# Reshaping an antibody against L-rhamnose mutarotase

The starting design is an antibody Fv that sits on a mostly helical patch of L-rhamnose mutarotase from the Terrabacteria group.

Target: MQRILSRTRLRAGREHEYDQTHATIPPELAERLRGAGVANWSIWRDGQDLVHLIEVEDYRAMRRSLADDPVNAAWQDVINPLLEADDDYSGNDDGVPLVWTLEGQA

Starting design: VH: QVQLVQSGAEVKKPGASVKVSCKASGYTFTDYSINWMRQAPGQGLEWMGWINPKSGATKYADKFQGRVTFTLDTSISTAYMELSRLRSDDTAVYYCARFDKRMGALDYWGQGTLVTVSS VL: DVVMTQSPLSLPVTLGQPASISCRSSQSLDFIEGVTFLHWYLQKPGQSPQLLIYKVSNRFSGVPDRFSGSGSGTDFTLKISRVEAEDVGVYYCMQTLYYPITFGQGTKLEIK

The two are predicted to dock like this:
């Protein structure tokens, strides 16, 4: 189980629209995320900045499996216009580097 | 012009394996997943799974998990489907098709490859 | 698995007359407003399937406007306003909202 921190950024003035749009996601998308090994996905918003905490079995594999998923593509067509840059489903990174955890301390 | 050209018909005995090729042309091969379907004689279509040429990621229908393997040779824009431990009820025409995620549909199909499994 | 049920299974039609094919899914194919993952294919005799309609009502490139699709939820219809000789073959509906991707059993259209 990996814990991944990722960041995306909203276009200016789209904060309220994002909060309303992403307050829930379609159940079928949620099932696709679970089927891709996602145990949980939380999103925080601080102004235009979005911080994602993703608990997933294999983050790179999850991103790659969803890259051509039509359900995910349809949702990204709703969300990506609100973002400064499209969310990256290439599977080519590990998110923001982890420096330290208390629970990792022996 | 988008085109998918498949390898020729095959006759196999039960227990053998078959490998069908699908050569793509007329588009950027790595931009679209390749899906595999089959159609038993006189019957409907059955989805087997897909492979993403950019990442190599695969998804297999549960029915075929453990018997089917999708592979690629991106240098020649070609996808492969290998089905092992063949049975007589694997006799079918096998198709590759390109998936367009914006349409959510299979837009261009290969011509099909007849695989006959007989003892 | 989502079961796709077509009717009729055999459809003899007089040349130049309209035709209508029904597809019913065992689960709703609506994802979000305006996005429904139901598609139609034609397999002409001796050929591979070809895409006609995607997402209920969008005609694929090169498909004549005599073909139209409608429906939502679990009930979908393909219509041909005036059947031509080149329209003979087996019509399939297909859904891509749920894995595994599934097809209807087919409707064979013939000129009588």

All structures and binding outcomes here are predicted, not measured. Numbering is sequential along each chain. Binder residues are labelled heavy or light, and all others are the target's.

The heavy loops meet the target between Arg64 and Asp77. Light CDR-L1 bridges the stretches around Pro26 and Val71, while CDR-L3 lies against Glu28 and Arg32.

## Heavy S33G + heavy K101R + light F31L

Problem. Heavy Ser33 grazes Asp68. Heavy Lys101 hydrogen-bonds to the Ala67 backbone and lies against Asp68 and Ala73. Light Phe31 nestles among Pro26, Glu28, Leu29, Val71, Ala74 and Trp75. Could these swaps cost the binder some grip?

Solution. Yes, the predicted grip loosens sharply, and no reliable pose emerges. Leucine may underfill the ring's hollow, though any of the swaps could be responsible.

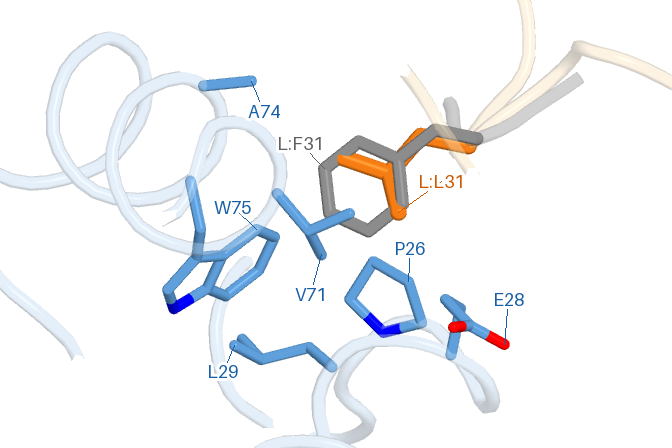
Light F31L (old side chain gray, new orange) among target Pro26, Leu29, Val71 and Trp75 (blue). Here and below, any dashes link polar atoms that lie close in one sampled model; the text counts only contacts that most of the models share.

## Heavy K101M + heavy R102V + light D30K

Problem. Heavy Lys101 bonds to Ala67, heavy Arg102 forms a salt bridge with Asp77, and light Asp30 brushes Glu28. Would this candidate bind better or worse?

Solution. Far worse, the prediction says, with no convincing placement. Removing positive charges beside acidic Asp68 and Asp77 is a plausible cause.

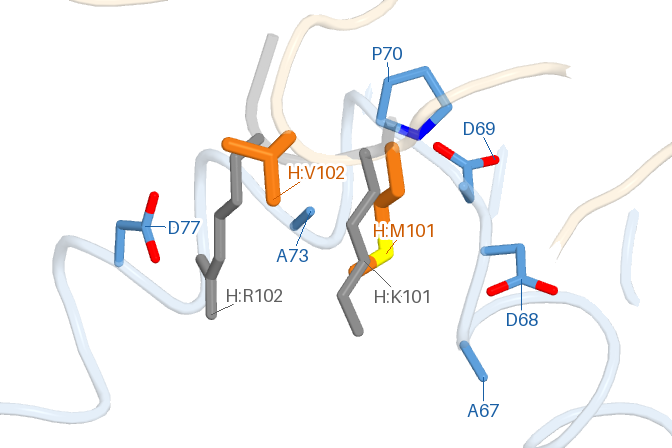
Heavy K101M + R102V beside target Ala67, Asp68, Ala73 and Asp77.

## Heavy S55K + light F31M + light Y99D

Problem. Heavy Ser55 rests on Arg64, light Phe31 fills its hollow, and light Tyr99 leans on Arg32. Does this candidate hold on as well as before?

Solution. No, its modelled hold is much poorer and its pose uncertain. Lysine may repel Arg64, and both light swaps sacrifice aromatic surfaces.

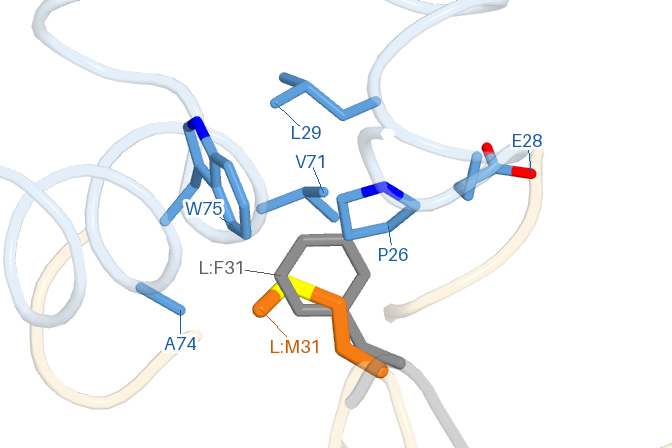
Light F31M among target Pro26, Leu29, Val71 and Trp75.

## Heavy K54R + heavy A57K + light Y98H

Problem. Heavy Lys54 has no lasting contact, heavy Ala57 skims Arg64, and light Tyr98 packs against and hydrogen-bonds to Glu28. Should we expect these swaps to improve the binder?

Solution. Yes, a large improvement is expected, and this becomes the best design so far. Heavy Arg54 lies along Arg64 and forms a salt bridge with Asp68, heavy Lys57 reaches Ala61, and heavy Ser55 gains Ser65. Light His98 touches Glu28 without the hydrogen bond. The broader CDR-H2 footprint may help, but no swap is tested alone.

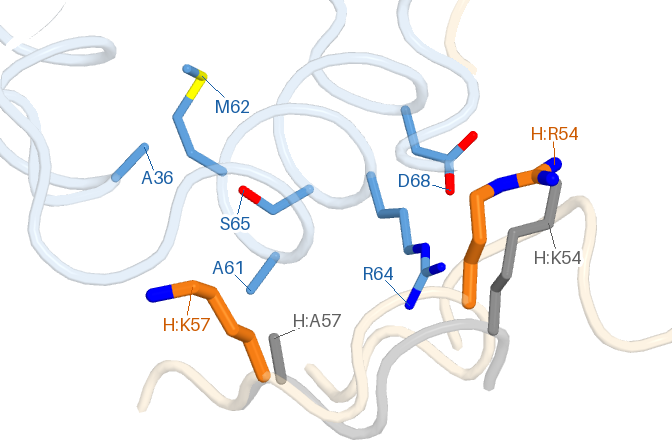
Heavy K54R + A57K near target Ala61, Arg64 and Asp68, with the old binder laid onto the new pose.

## Light F37Y + light T96Q

Problem. Light Phe37 covers Pro70 and Val71, and the light Thr96 backbone hydrogen-bonds to Arg32. Is this candidate predicted to strengthen or weaken binding?

Solution. It is predicted to weaken it greatly, leaving no dependable pose. Tyrosine's hydroxyl may suit that nonpolar patch poorly, or glutamine may crowd its loop.

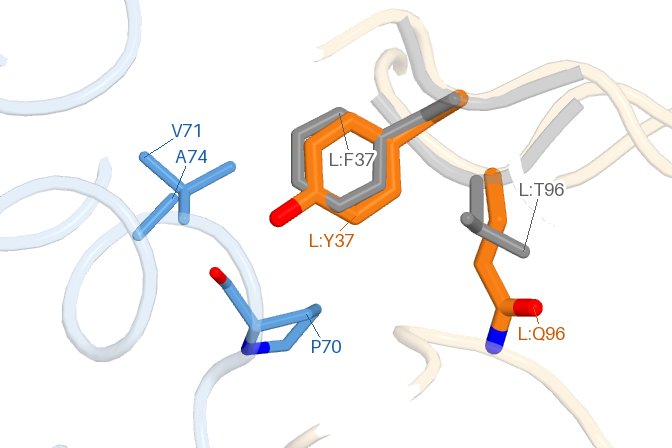
Light F37Y + T96Q laid onto the earlier pose, near target Pro70, Val71 and Ala74.

## Heavy K101R + heavy R102N

Problem. Heavy Lys101 bonds to Ala67, and heavy Arg102 pairs with Asp77. Could these swaps loosen the grip?

Solution. Yes, the computed grip loosens greatly. Heavy Arg101 keeps lysine's contacts and adds a salt bridge to Asp68, but heavy Arg54 loses its own. The Asp77 pairing and light Thr96's bond also vanish. The two arginines may compete for Asp68.

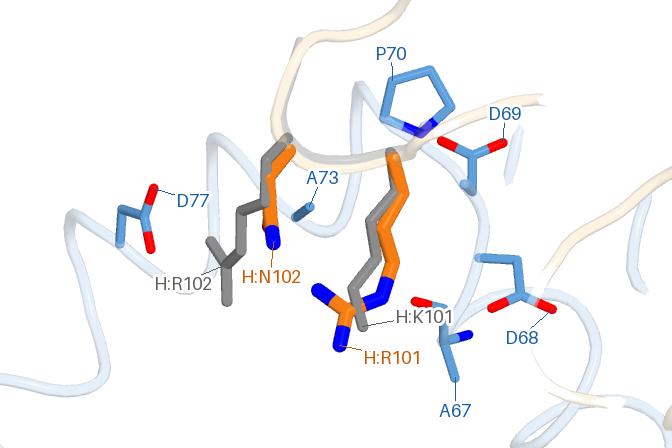
Heavy K101R + R102N beside target Ala67, Asp68, Ala73 and Asp77.

## Heavy K101L + light H98N + light Y99Q

Problem. Heavy Lys101 bonds to Ala67, light His98 touches Glu28, and light Tyr99 rests on Arg32. Would the antibody bind better or worse after these swaps?

Solution. Worse, as modelled. Heavy Leu101 packs along Asp68 to Pro70 and Ala73, but its side chain cannot hydrogen-bond. Light Asn98 bonds to Arg32, light Gln99 disengages, and heavy Arg54 loses its contacts. These losses probably outweigh the gains.

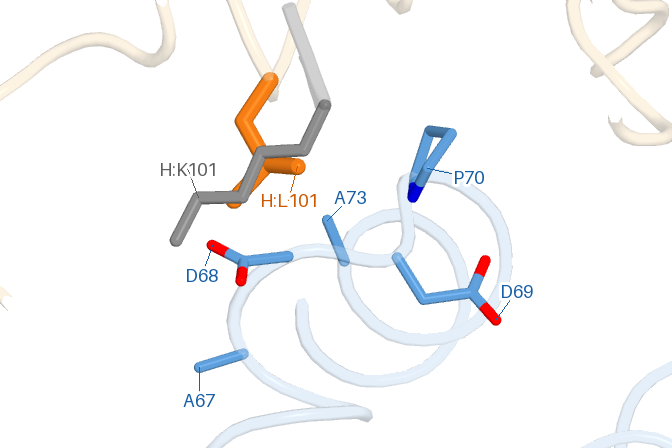
Heavy K101L beside target Ala67, Asp68, Asp69, Pro70 and Ala73.

## Heavy F99L + light I32L

Problem. Heavy Phe99 sits on Pro70, while light Ile32 only grazes Pro26, Ala74 and Val78. Does this candidate hold on as well as before?

Solution. Yes, and it is predicted to hold far better, becoming the best design so far. Heavy Leu99 keeps Pro70, and light Leu32 settles against Trp75. Both positions stay hydrophobic, so a better fit in shape is the likely reason.

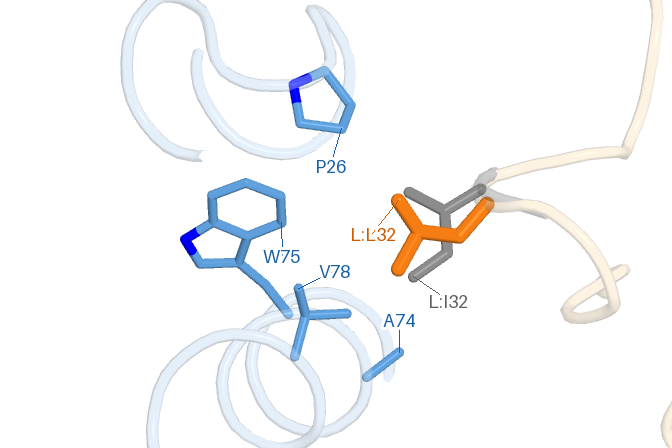
Light I32L near target Pro26, Ala74, Trp75 and Val78.

## Heavy T30K + heavy N52L + light T96N

Problem. Heavy Thr30 brushes Asp68, heavy Asn52 hydrogen-bonds to it and touches Ser65, and light Thr96 bonds to Arg32. Should we expect improvement from these swaps?

Solution. No, expect no meaningful change, so they are not kept. Heavy Lys30 stays peripheral, and light Asn96 preserves the backbone bond. Heavy Leu52 retains only Ser65, suggesting that the Asp68 bond is dispensable or offset by new neighboring contacts.

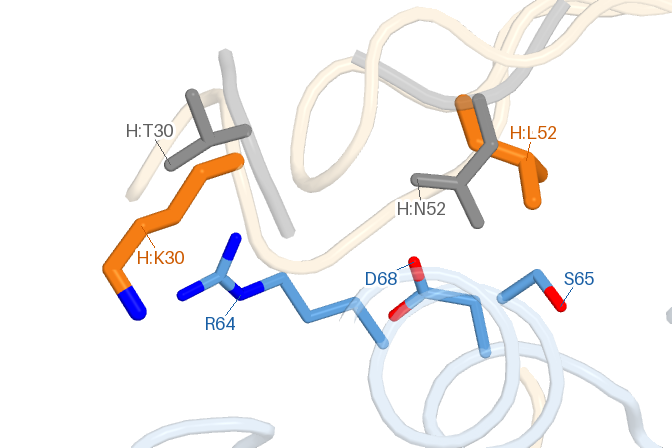
Heavy T30K + N52L near target Arg64, Ser65 and Asp68.

## Light F31R + light L32V + light F37N

Problem. Light Phe31 occupies its hollow, light Leu32 meets Trp75, and light Phe37 covers Pro70 and Val71. Are these swaps predicted to strengthen or weaken binding?

Solution. They are predicted to weaken it severely, with no trustworthy pose. Charged, shorter and polar replacements probably dismantle CDR-L1's hydrophobic face.

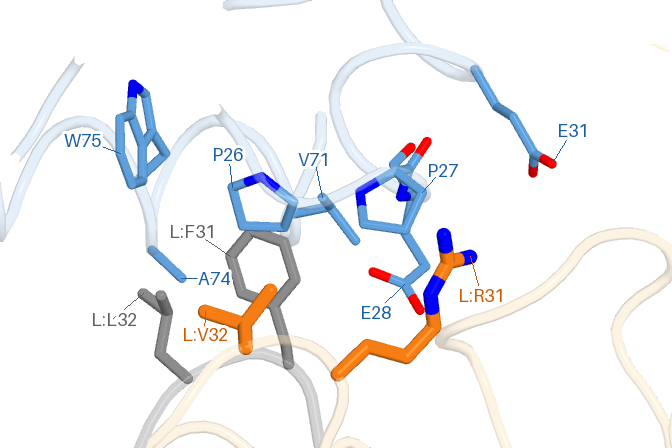
Light F31R + L32V laid onto the earlier pose, near target Pro26, Glu28, Val71 and Trp75.

## Heavy T30H + heavy R102N

Problem. Heavy Thr30 skims Asp68, and heavy Arg102 pairs with Asp77. Could these swaps cost some grip?

Solution. No, the predicted grip stays about as before, and neither is kept. Heavy His30 and heavy Asn102 scarcely reach the target. The Asp77 salt bridge thus seems expendable, which casts suspicion on heavy K101R in the earlier pairing.

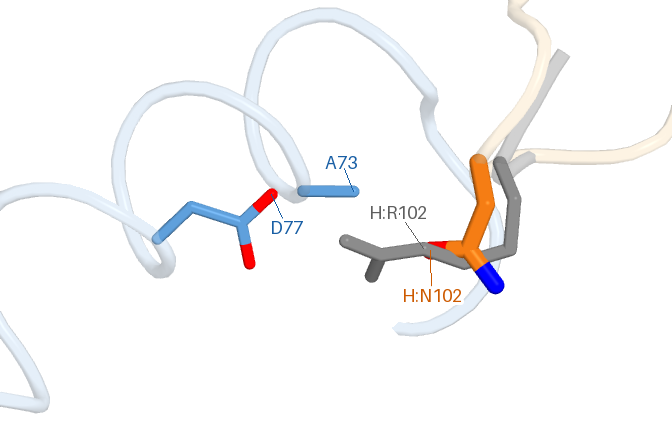
Heavy R102N near target Ala73 and Asp77.

## Heavy R54K + heavy K57A + light L32I

Problem. Heavy Arg54 engages Arg64 and Asp68, heavy Lys57 touches Ala61, and light Leu32 meets Trp75. Would the antibody bind better or worse after these swaps back to its starting residues?

Solution. Neither: predicted binding is similar, and the best design so far stands. Heavy Lys54 and light Ile32 now make those same contacts, while heavy Ala57 grazes Ser65. This hints that heavy F99L matters more than light I32L, though its unchanged Pro70 contact does not explain why.

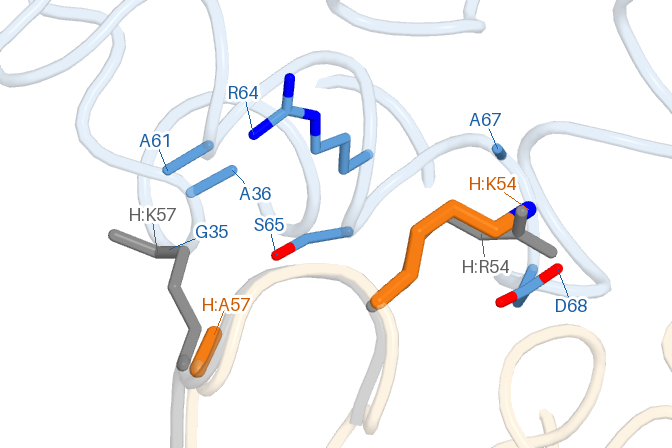
Heavy R54K + K57A near target Ala61, Arg64, Ser65 and Asp68.

## Heavy S55I + light L97K

Problem. Heavy Ser55 fits against Ala61, Arg64 and Ser65. Light Leu97 rests on Glu28, and its backbone bonds to Arg32. Does this candidate hold on equally well?

Solution. No, it is predicted to hold far less well. Both positions keep their contacts, and light Lys97 even adds a salt bridge to Glu28. However, light Phe31 loses Leu29 and heavy Lys57 loses Ala61, so disturbed packing nearby may be the cost.

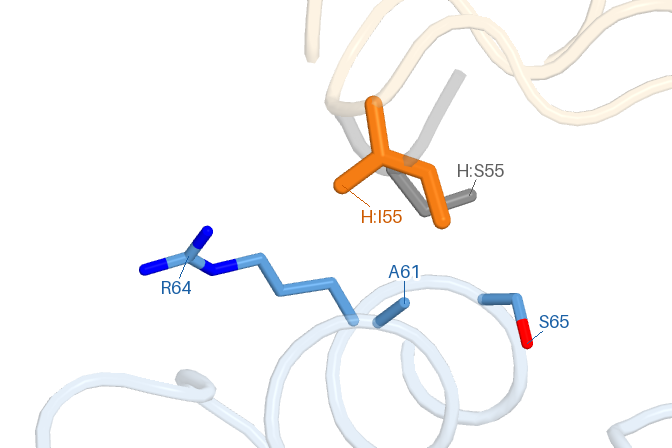
Heavy S55I against target Ala61, Arg64 and Ser65.

## Heavy N52L + heavy S55V + light H98Y

Problem. Heavy Asn52 bonds to Asp68, heavy Ser55 meets Ala61, Arg64 and Ser65, and light His98 touches Glu28. If we introduce these swaps, should we expect improvement?

Solution. No, expect little change, and none is adopted. All three positions keep their packing, although the Asp68 hydrogen bond goes. Fit seems to matter more here than polarity.

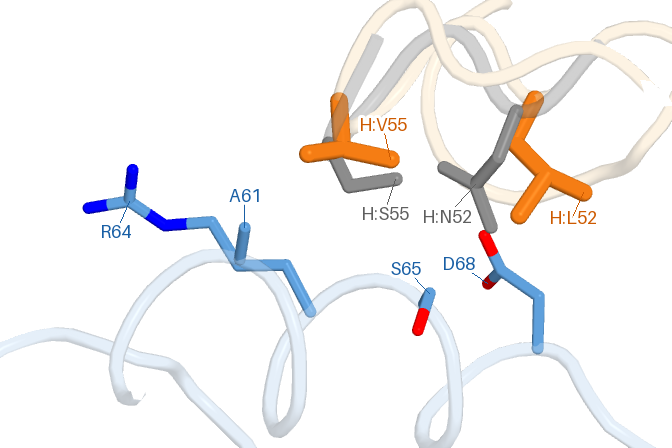
Heavy N52L + S55V near target Ala61, Arg64, Ser65 and Asp68.

## Heavy S55D + heavy R102G

Problem. Heavy Ser55 lies against the Arg64 helix, and heavy Arg102 pairs with Asp77. Is this candidate predicted to strengthen or weaken binding?

Solution. It is predicted to weaken it. Heavy Asp55 retains only Arg64, and heavy Gly102 makes no stable contact. Since losing the Asp77 bridge can be tolerated, reduced packing or a floppier CDR-H3 is the likelier cause.

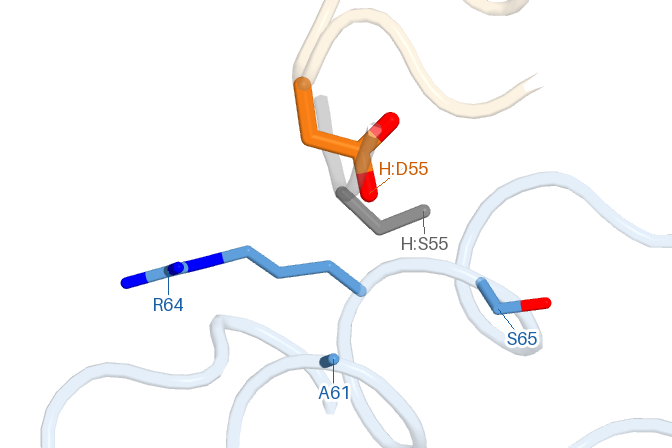
Heavy S55D beside target Ala61, Arg64 and Ser65.

## Heavy S55Q + light F31W + light T96N

Problem. Heavy Ser55 abuts the Arg64 helix, light Phe31 fills its hollow, and light Thr96 bonds to Arg32. Could these swaps cost the binder some grip?

Solution. Yes, the predicted grip loosens drastically, and no clear pose remains. Light T96N is tolerated in another candidate, so the bulk of tryptophan or glutamine is more suspect.

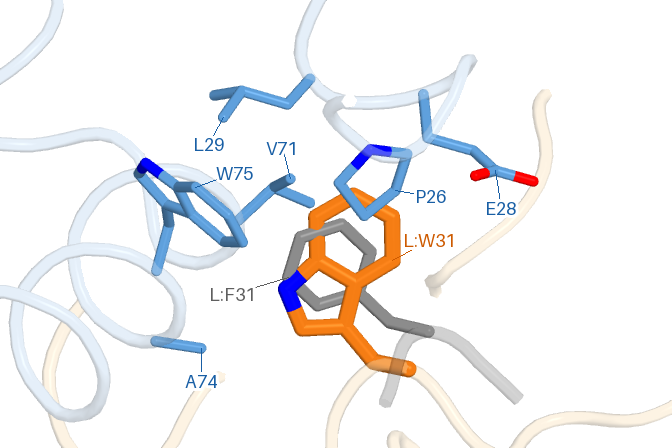
Light F31W among target Pro26, Leu29, Val71 and Trp75.

## The resulting design

The best design overall carries heavy K54R + A57K + F99L and light I32L + Y98H. It is predicted to bind far better than the start, with a confidently modelled interface.

Final design: VH: QVQLVQSGAEVKKPGASVKVSCKASGYTFTDYSINWMRQAPGQGLEWMGWINPRSGKTKYADKFQGRVTFTLDTSISTAYMELSRLRSDDTAVYYCARLDKRMGALDYWGQGTLVTVSS VL: DVVMTQSPLSLPVTLGQPASISCRSSQSLDFLEGVTFLHWYLQKPGQSPQLLIYKVSNRFSGVPDRFSGSGSGTDFTLKISRVEAEDVGVYYCMQTLHYPITFGQGTKLEIK

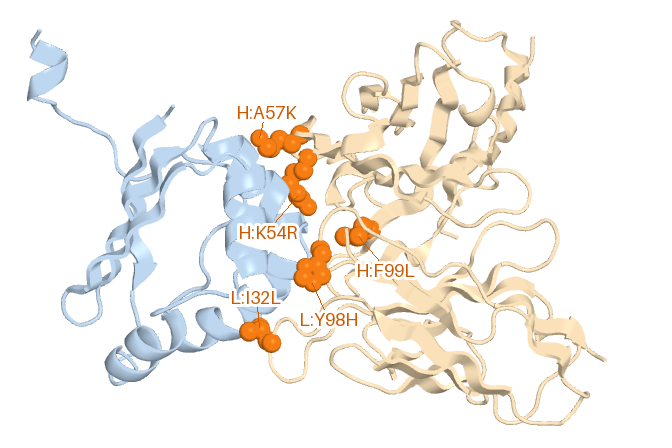
The final complex, with the target pale blue, the binder pale orange and the changed side chains as orange spheres.

## What this target wants

The predictions favor a hydrophobic center: light Phe31 in the hollow between Leu29 and Trp75, light Phe37 over Pro70 and Val71, heavy Leu99 on Pro70, and leucine or isoleucine at light 32. Beside it, they favor heavy Lys101 bonding to the Ala67 backbone, arginine or lysine at heavy 54 facing Asp68, and a small uncharged residue at heavy 55. Light Leu97 and light Tyr99 supply packing on Glu28 and Arg32. Heavy 30, 52, 57 and 102 and light 98 tolerate some variation.

Because the swaps come in groups, individual blame is inferred. Still, the predictions argue against replacing either light phenylalanine or heavy Lys101, putting bulk or charge at heavy 55, or trading snug packing for an extra salt bridge.